# Sequence changes in a minibinder against a Spirosoma HEPN domain protein

The target is a RiboL-PSP-HEPN domain-containing protein from Spirosoma, possibly a single domain of it.

Target sequence: MTFRDLRDAYLSLLEDSALAELLLETVDIPFHRRTYIRTIFASIEGSIWLMKQVCLVAEKSPDSPEMPVSEYLLLSETDYSLKSNGDVRQQAKFLPLTDNLQFVAKVLNYRHSAGINLGVGTKGWENFQEAIKIRNRITHPKSSDDYAITDTEMQLCIKVSHWFNDLTKTFLTRLLINAGLDSTNEQTV

Starting 65-residue minibinder: MFELFEAEMRRLRRIYDGIDSIEDLAEFMLDALDFAERFLYFPFHDLDEFEEYFRSFVDRFRRRR

Predicted complex (target, then binder):
């Protein structure tokens, strides 16, 4: 995985979510509502993957603990299993979305002082969990009514998108500050 | 509007064509996110304002290299 690959992946995720929001703002119809919700969750999941890649490629501080194998496997989304013939198989392993975000935030905070506060038990985190239920509903409906997205549900999903973008800005800004490269928070621009 | 956004994101990508570090990646992600938010929520008054804003990305990246 190269930095150019990660740049291009983030560009795609961001373009998709921004264009889905622009489409919804241009004309608000049921299809655009569902497209927006699906797109922002794809962007959130892809961004968590990018955060994991940053953790894997970032240089460790001399003062940082060595990475346990379990942490490496969760960051690389890798697992091992035993075939019926006794051979070891490497396979992909994915965490549930909320677990995955909590995990990567913990690693970034512990190893890179990223300053991410997910606010578990607060409104932002509760909104995130409710938005996940909405995405799951339109993906695995039990009736045609499950495809309908209310005005309240749309505002919730928009808030969650913005909440996640703020987390992303915090992470990236802190990473640059820690490297001595970013002074945008200090009004030197 | 959609075509303009995609064209300007591609322009931003070209500034970061020489990306070769995690810090370059983080800077690209911040600039891309800032541009997308600005494009969606804070429309520019004219083309000169837009080009000055976009030039700020070039100047920051050049200064760090």
């Amino acid at each position: 995985m190269t930095f150019r690959d990660l740049r291009d992946a983030y560009l795609s995720l961001l373009e998709d979510s921004a264009l889905a929001e622009l489409l919804l703002e241009t004309v608000d119809i049921p299809f655009h509502r569902r497209t927006y919700i699906r797109t922002i969750f794809a962007s959130i999941e892809g961004s968590i993957w990018l955060m994991k890649q940053v953790c894997l490629v970032a240089e460790k501080s001399p003062d940082s603990p060595e990475m346990p194998v379990s942490e490496y496997l969760l960051l690389s989304e890798t697992d091992y299993s035993l075939k019926s013939n006794g051979d070891v198989r490497q396979q992909a392993k994915f965490l549930p979305l909320t677990d995955n975000l909590q995990f990567v935030a913990k690693v970034l905070n512990y190893r890179h002082s990223a300053g991410i506060n997910l606010g578990v038990g607060t409104k932002g985190w509760e909104n995130f969990q409710e938005a996940i239920k909405i995405r799951n509903r339109i993906t695995h409906p039990k009736s045609s009514d499950d495809y309908a997205i209310t005005d309240t549900e749309m505002q919730l999903c928009i808030k969650v998108s913005h909440w996640f973008n703020d987390l992303t800005k915090t992470f990236l800004t802190r990473l640059l500050i820690n490297a001595g490269l970013d002074s945008t928070n200090e009004q030197t621009v | 509007m959609f075509e303009l956004f995609e064209a300007e994101m591609r322009r931003l990508r070209r500034i970061y064509d020489g990306i070769d570090s995690i810090e370059d990646l983080a800077e690209f992600m911040l600039d891309a996110l800032d541009f997308a938010e600005r494009f969606l929520y804070f429309p520019f008054h004219d083309l000169d304002e837009f080009e000055e804003y976009f030039r700020s990305f070039v100047d920051r990246f050049r200064r760090r290299r």

The site is a largely helical surface. Binder helix 1 lies along target L11, E15, A18, L19 and L22, and the following loop meets target F3, R4 and R7. Binder helix 2 covers target Y10, K169, L172 and L176.

All structures and outcomes here are computed, and binding has not been measured. Each variant carries two mutations and is compared with the reference, the best design up to that point.

## 1. F5→H and E27→R

Binder F5 rests on target E15, A18 and L19, and binder E27 lies against target L176. The pair is predicted to be very harmful. The model finds no reliable placement for the variant. A more polar ring may suit the A18/L19 patch poorly, but the charge reversal could also be responsible.

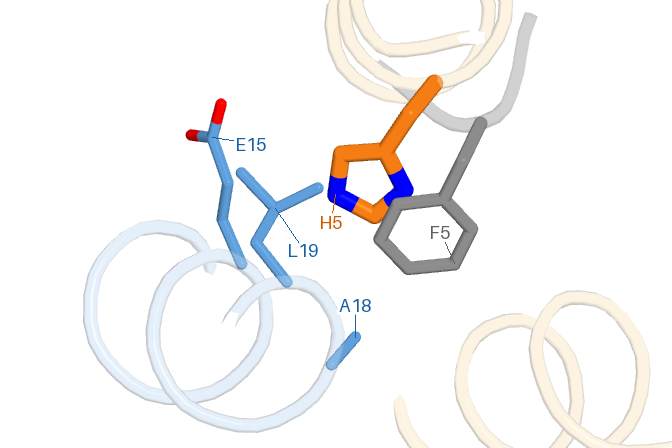
F5→H beside target E15, A18 and L19, with the old side chain gray, the new one orange and target residues blue. Dashes in these pictures mark polar contacts in a single prediction; a bond that most other predictions lack is treated as absent in the text.

## 2. I19→D and A26→I

Binder I19, in the loop, nestles against target F3, R4 and R7, while binder A26 faces target L176. These mutations are predicted to be strongly harmful, and the binding position becomes uncertain. Aspartate may be costly to bury beside target F3, and isoleucine may crowd a space that fits alanine.

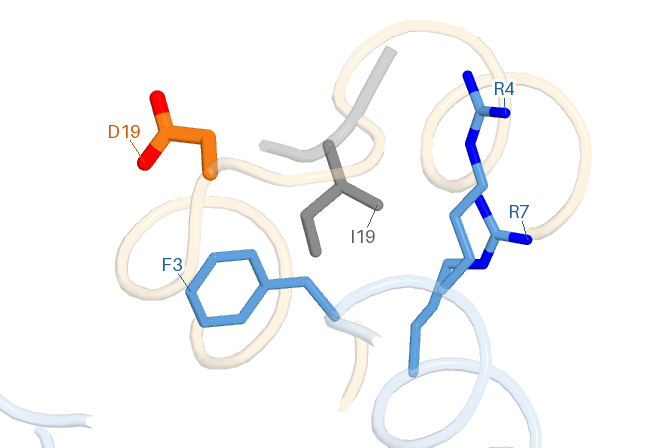
I19→D near target F3, R4 and R7, with the variant overlaid on the earlier design's pose.

## 3. F5→L and R64→E

Binder F5 spans target E15, A18 and L19, and R64 on helix 3 touches target L181. The prediction is again very harmful. L5 keeps target A18 and L19 but loses E15, while E64 only grazes target S183. Binder M1 and E6 also lose hydrophobic contacts, so leucine may seat helix 1 less well, though the mutations are not separated.

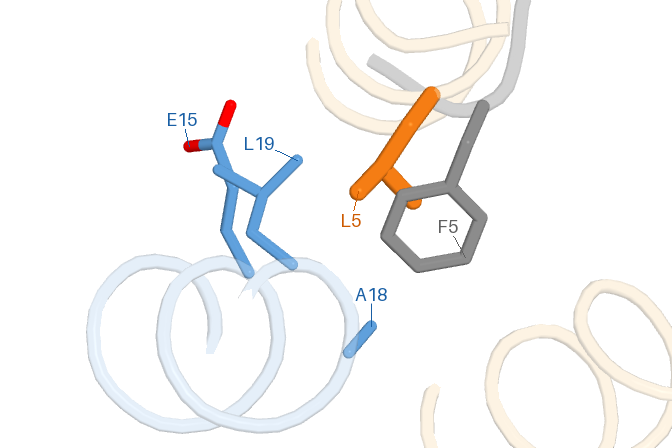
F5→L with target E15, A18 and L19.

## 4. E6→D and A26→G

Binder E6 leans on target L19, and binder A26 on target L176. Together the mutations are predicted to be highly harmful. D6 gives up that packing and sits near the like charge of target E15, while G26 hardly reaches target L172 and L176. Repulsion, a missing methyl group and glycine's low helix propensity are all plausible causes.

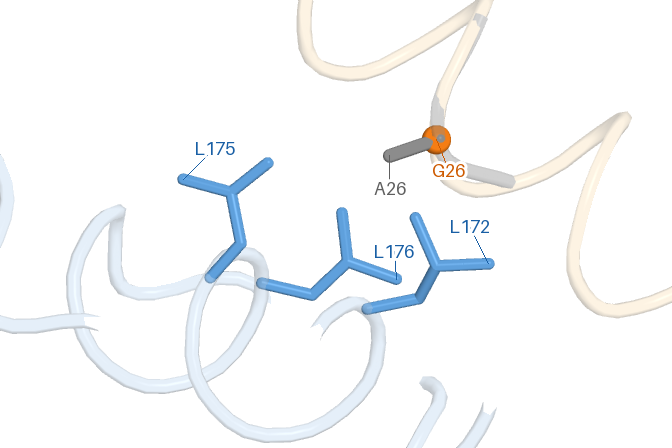
A26→G with target L172, L175 and L176.

## 5. E6→R and D34→N

Binder E6 contacts target L19, whereas binder D34 has no stable partner on the target. This variant is predicted to be helpful and becomes the reference. R6 only brushes target E15, and N34 only brushes target K169. Direct contacts explain little, but replacing an acid with a base near target E15 may improve the electrostatics, consistent with variant 4.

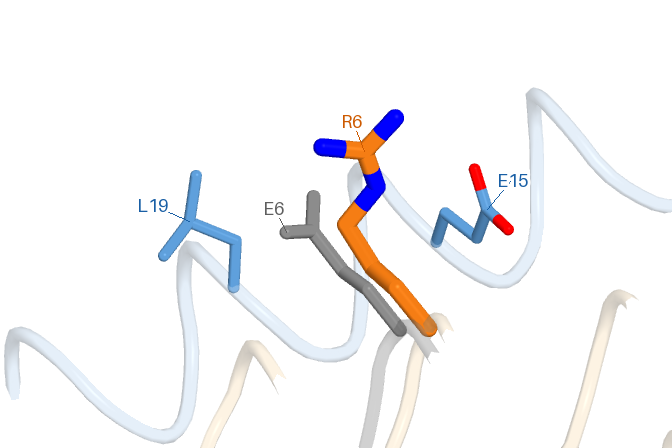
E6→R with target E15 and L19.

## 6. M9→Y and E37→T

Binder M9 sits on target L11 and L14. Binder E37 forms a salt bridge with target K169, though it is also near target D166. The predicted effect is very harmful. Y9 adds contact with target E15, and T37 touches target N165 and hydrogen-bonds to K169. These contacts may not compensate for the lost salt bridge, or the rigid ring may fit less well than methionine.

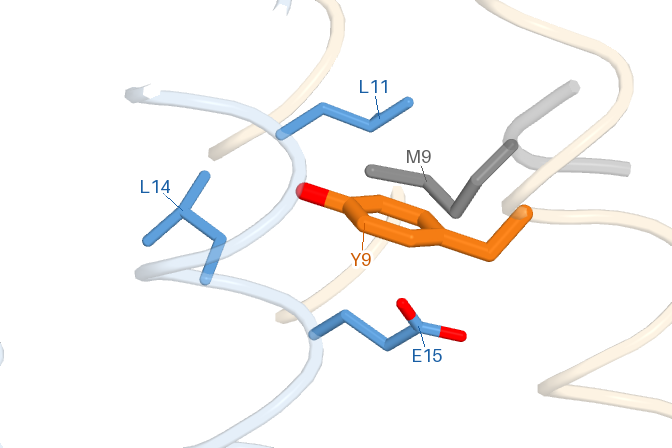
M9→Y with target L11, L14 and E15.

## 7. D17→S and D31→E

Binder D17 makes a backbone hydrogen bond with target R4, and binder D31 makes no lasting contact. The changes are predicted to be harmless but bring no gain, so the reference stays. S17 has backbone hydrogen bonds with target R4 and R7, and E31 remains free. Position 17 apparently does not need its charge.

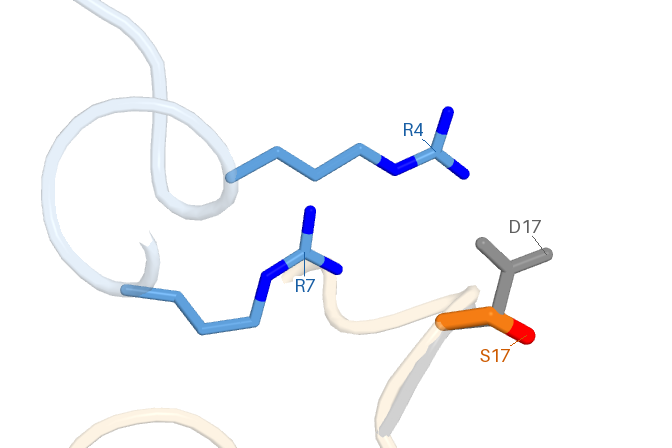
D17→S with target R4 and R7.

## 8. D17→P and E23→P

Binder D17 has its backbone bond with target R4, and binder E23 lies on target A179 and L181. The two prolines are predicted to be severely harmful. P17 keeps the hydrogen bond, but P23 loses target L181 and binder I19 loses target R4. Proline restricts the backbone and may distort the loop or the start of helix 2.

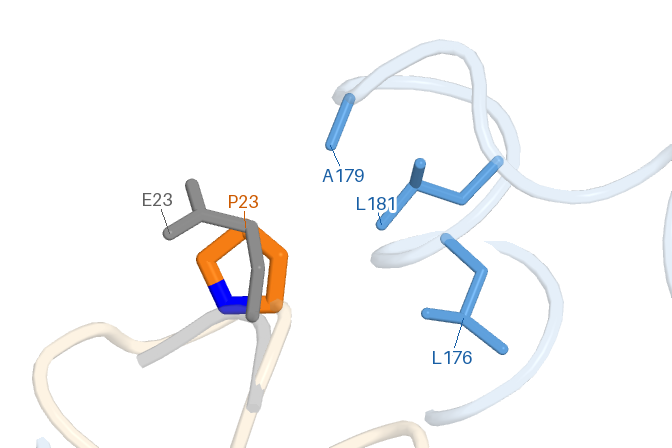
E23→P with target L176, A179 and L181.

## 9. D20→Y and I22→V

Binder D20 skims target F3, and binder I22 fits against target F3 and A58. The prediction is neutral, leaving the reference in place. Y20 stays peripheral, while V22 keeps both partners and adds target V57. A slightly smaller branched side chain seems sufficient here.

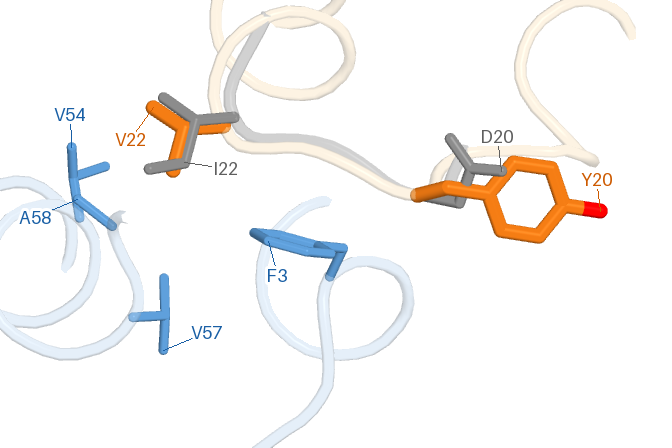
I22→V and D20→Y with target F3, V54, V57 and A58.

## 10. E27→W and Y41→N

Binder E27 touches target L176. Binder Y41 rests on target E21 and hydrogen-bonds to it and to target H162. The pair is predicted to be harmless, with no advantage over the reference. W27 still lies on target L176, while N41 has no persistent contact. Either the tyrosine contributes little or tryptophan offsets its loss.

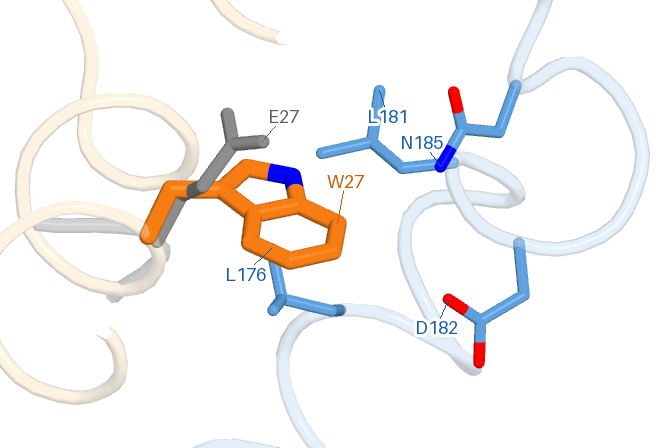
E27→W with target L176, L181, D182 and N185.

## 11. F2→V and L33→A

Binder F2 covers target E15, L19 and L22, and binder L33 meets target N165, T168 and K169. Shrinking both is predicted to be harmful. V2 retains only target L19, and A33 scarcely reaches target Y10, L14 and K169. Reduced packing on one or both helices is the likely cause.

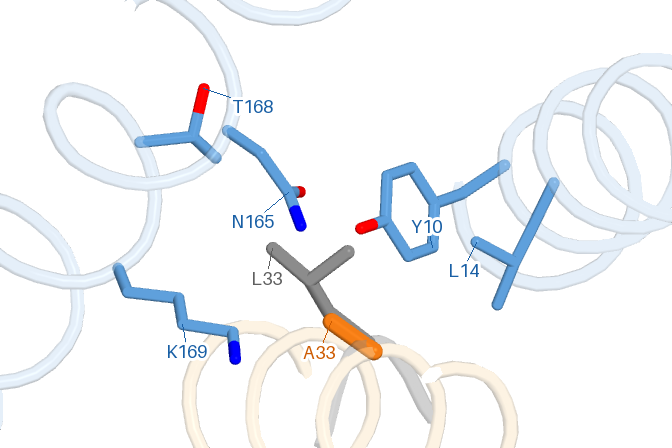
L33→A with target Y10, L14, N165, T168 and K169.

## 12. S21→P and L30→K

Binder S21 lightly touches target F3, and binder L30 presses on target K169 and L172. A very harmful effect is predicted, with no dependable model of the complex. Lysine would put a positive charge beside target K169 in place of a hydrophobic contact, and proline may also disturb the loop.

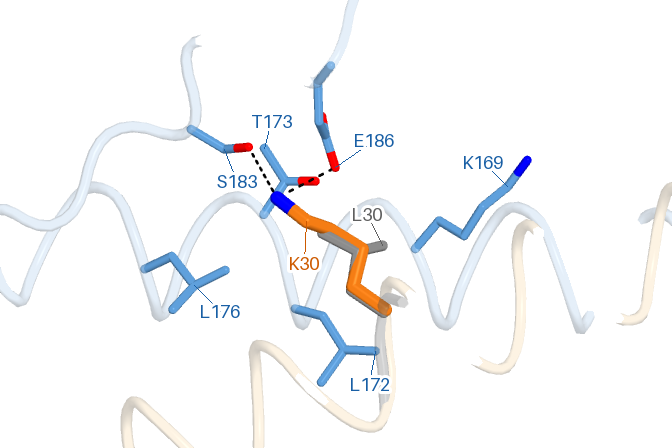
L30→K with target K169, L172, T173 and L176.

## 13. F28→Q and F50→A

Binder F28 lies against target R7 and L11, while F50 on helix 3 has no regular target contact. The variant is predicted to be strongly harmful. Q28 hydrogen-bonds to target R7 but loses the ring's packing, and A50 stays off the interface. Removing F50 could also weaken the binder's own core, so the cause is ambiguous.

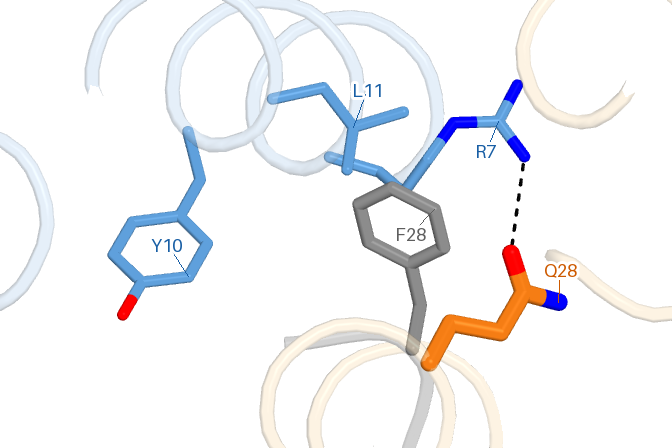
F28→Q with target R7, Y10 and L11.

## 14. F2→Y and D17→E

Binder F2 contacts target E15, L19 and L22, and binder D17 has its backbone bond with target R4. These conservative mutations are predicted to be harmless without improving on the reference, and are not kept. Y2 preserves the packing and hydrogen-bonds to the backbone of target E15, while E17 has backbone bonds with target R4 and R7. Keeping the ring seems to matter more than adding a hydroxyl.

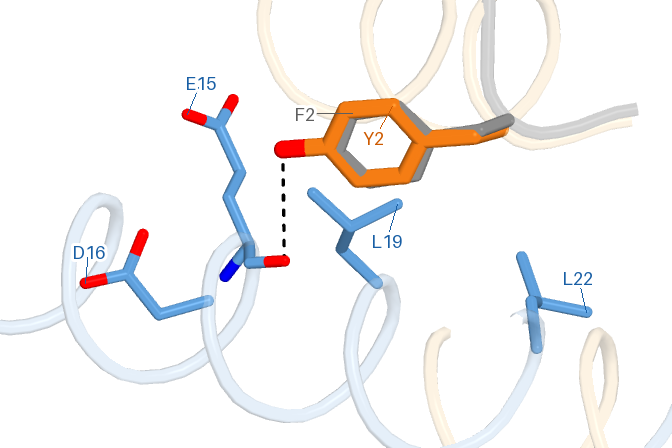
F2→Y with target E15, D16, L19 and L22.

## 15. L12→F and L33→M

Binder L12 has no consistent target contact, and binder L33 sits against target N165, T168 and K169. The combination is predicted to be helpful and becomes the reference. M33 keeps target T168 and K169 and trades N165 for Y10, suggesting that flexible methionine fits this space better. F12 stays off the target but may help seat helix 1, where binder F2 gains target L23 and binder F5 and R6 gain target L19.

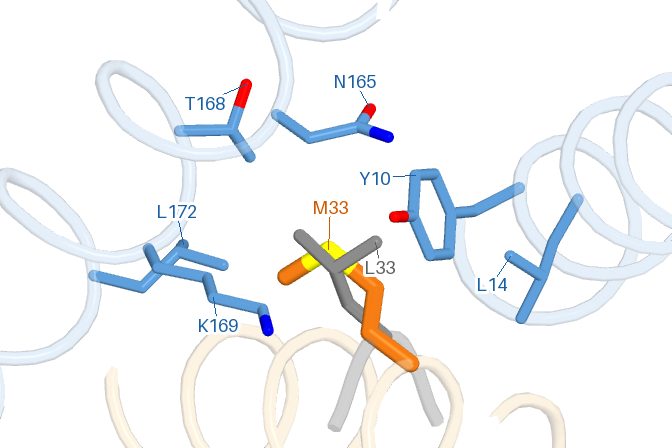
L33→M with target Y10, L14, N165, T168, K169 and L172.

## 16. F2→L and M9→V

Binder F2 now covers target L19, L22 and L23, and binder M9 touches target L11 and E15. The smaller side chains are predicted to be very harmful. L2 loses target L23, V9 keeps only target L11, and the salt bridge from binder R10 to target E15 disappears. Helix 1 probably needs the reach of one or both original residues.

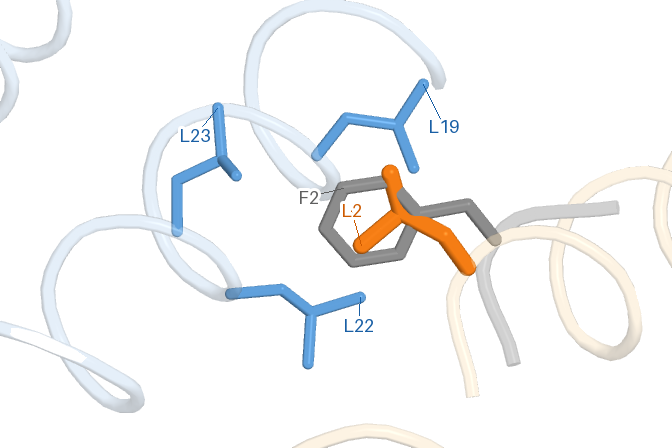
F2→L with target L19, L22 and L23.

## The best design

Variant 15 is the best overall, carrying E6→R, D34→N, L12→F and L33→M. It is predicted to be far better than the start, and its interface is modelled with confidence.

Final sequence: MFELFRAEMRRFRRIYDGIDSIEDLAEFMLDAMNFAERFLYFPFHDLDEFEEYFRSFVDRFRRRR

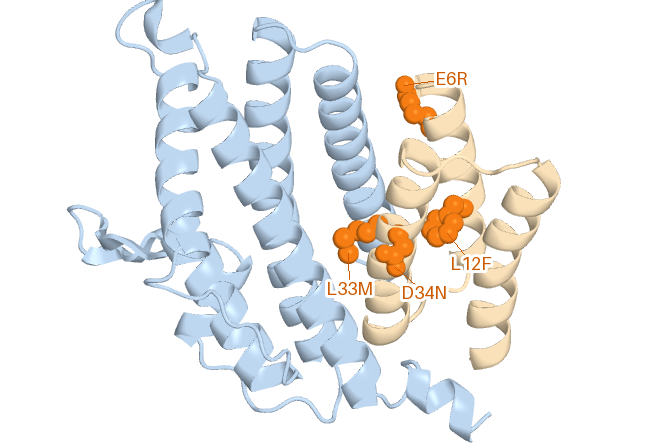
The final complex, with the target pale blue, the binder pale orange and side chains that differ from the start as orange spheres.

## What the target wants from a binder

Because the mutations come in pairs, individual preferences are inferences. On helix 1, the predictions favor aromatic rings at binder positions 2 and 5 over the target's A18, L19, L22 and L23 patch, and methionine at 9 against target L11. Near target E15, they favor arginine over an acid at binder position 6.

In the loop and helix 2, they favor branched hydrophobic residues at binder positions 19 and 22 against target F3, and alanine at 26 facing target L176. Binder F28, L30 and M33 cover target L11, L172 and Y10, respectively, and binder E37 pairs with target K169. Binder positions 17, 20, 27, 31 and 41 each tolerate some substitution.

The predictions disfavor shrinking the large hydrophobic side chains at 2, 5, 9 and 33, placing polar or charged groups at 5, 19, 28 or 30, and adding proline around the loop. An extra hydrogen bond does not appear to make up for lost packing.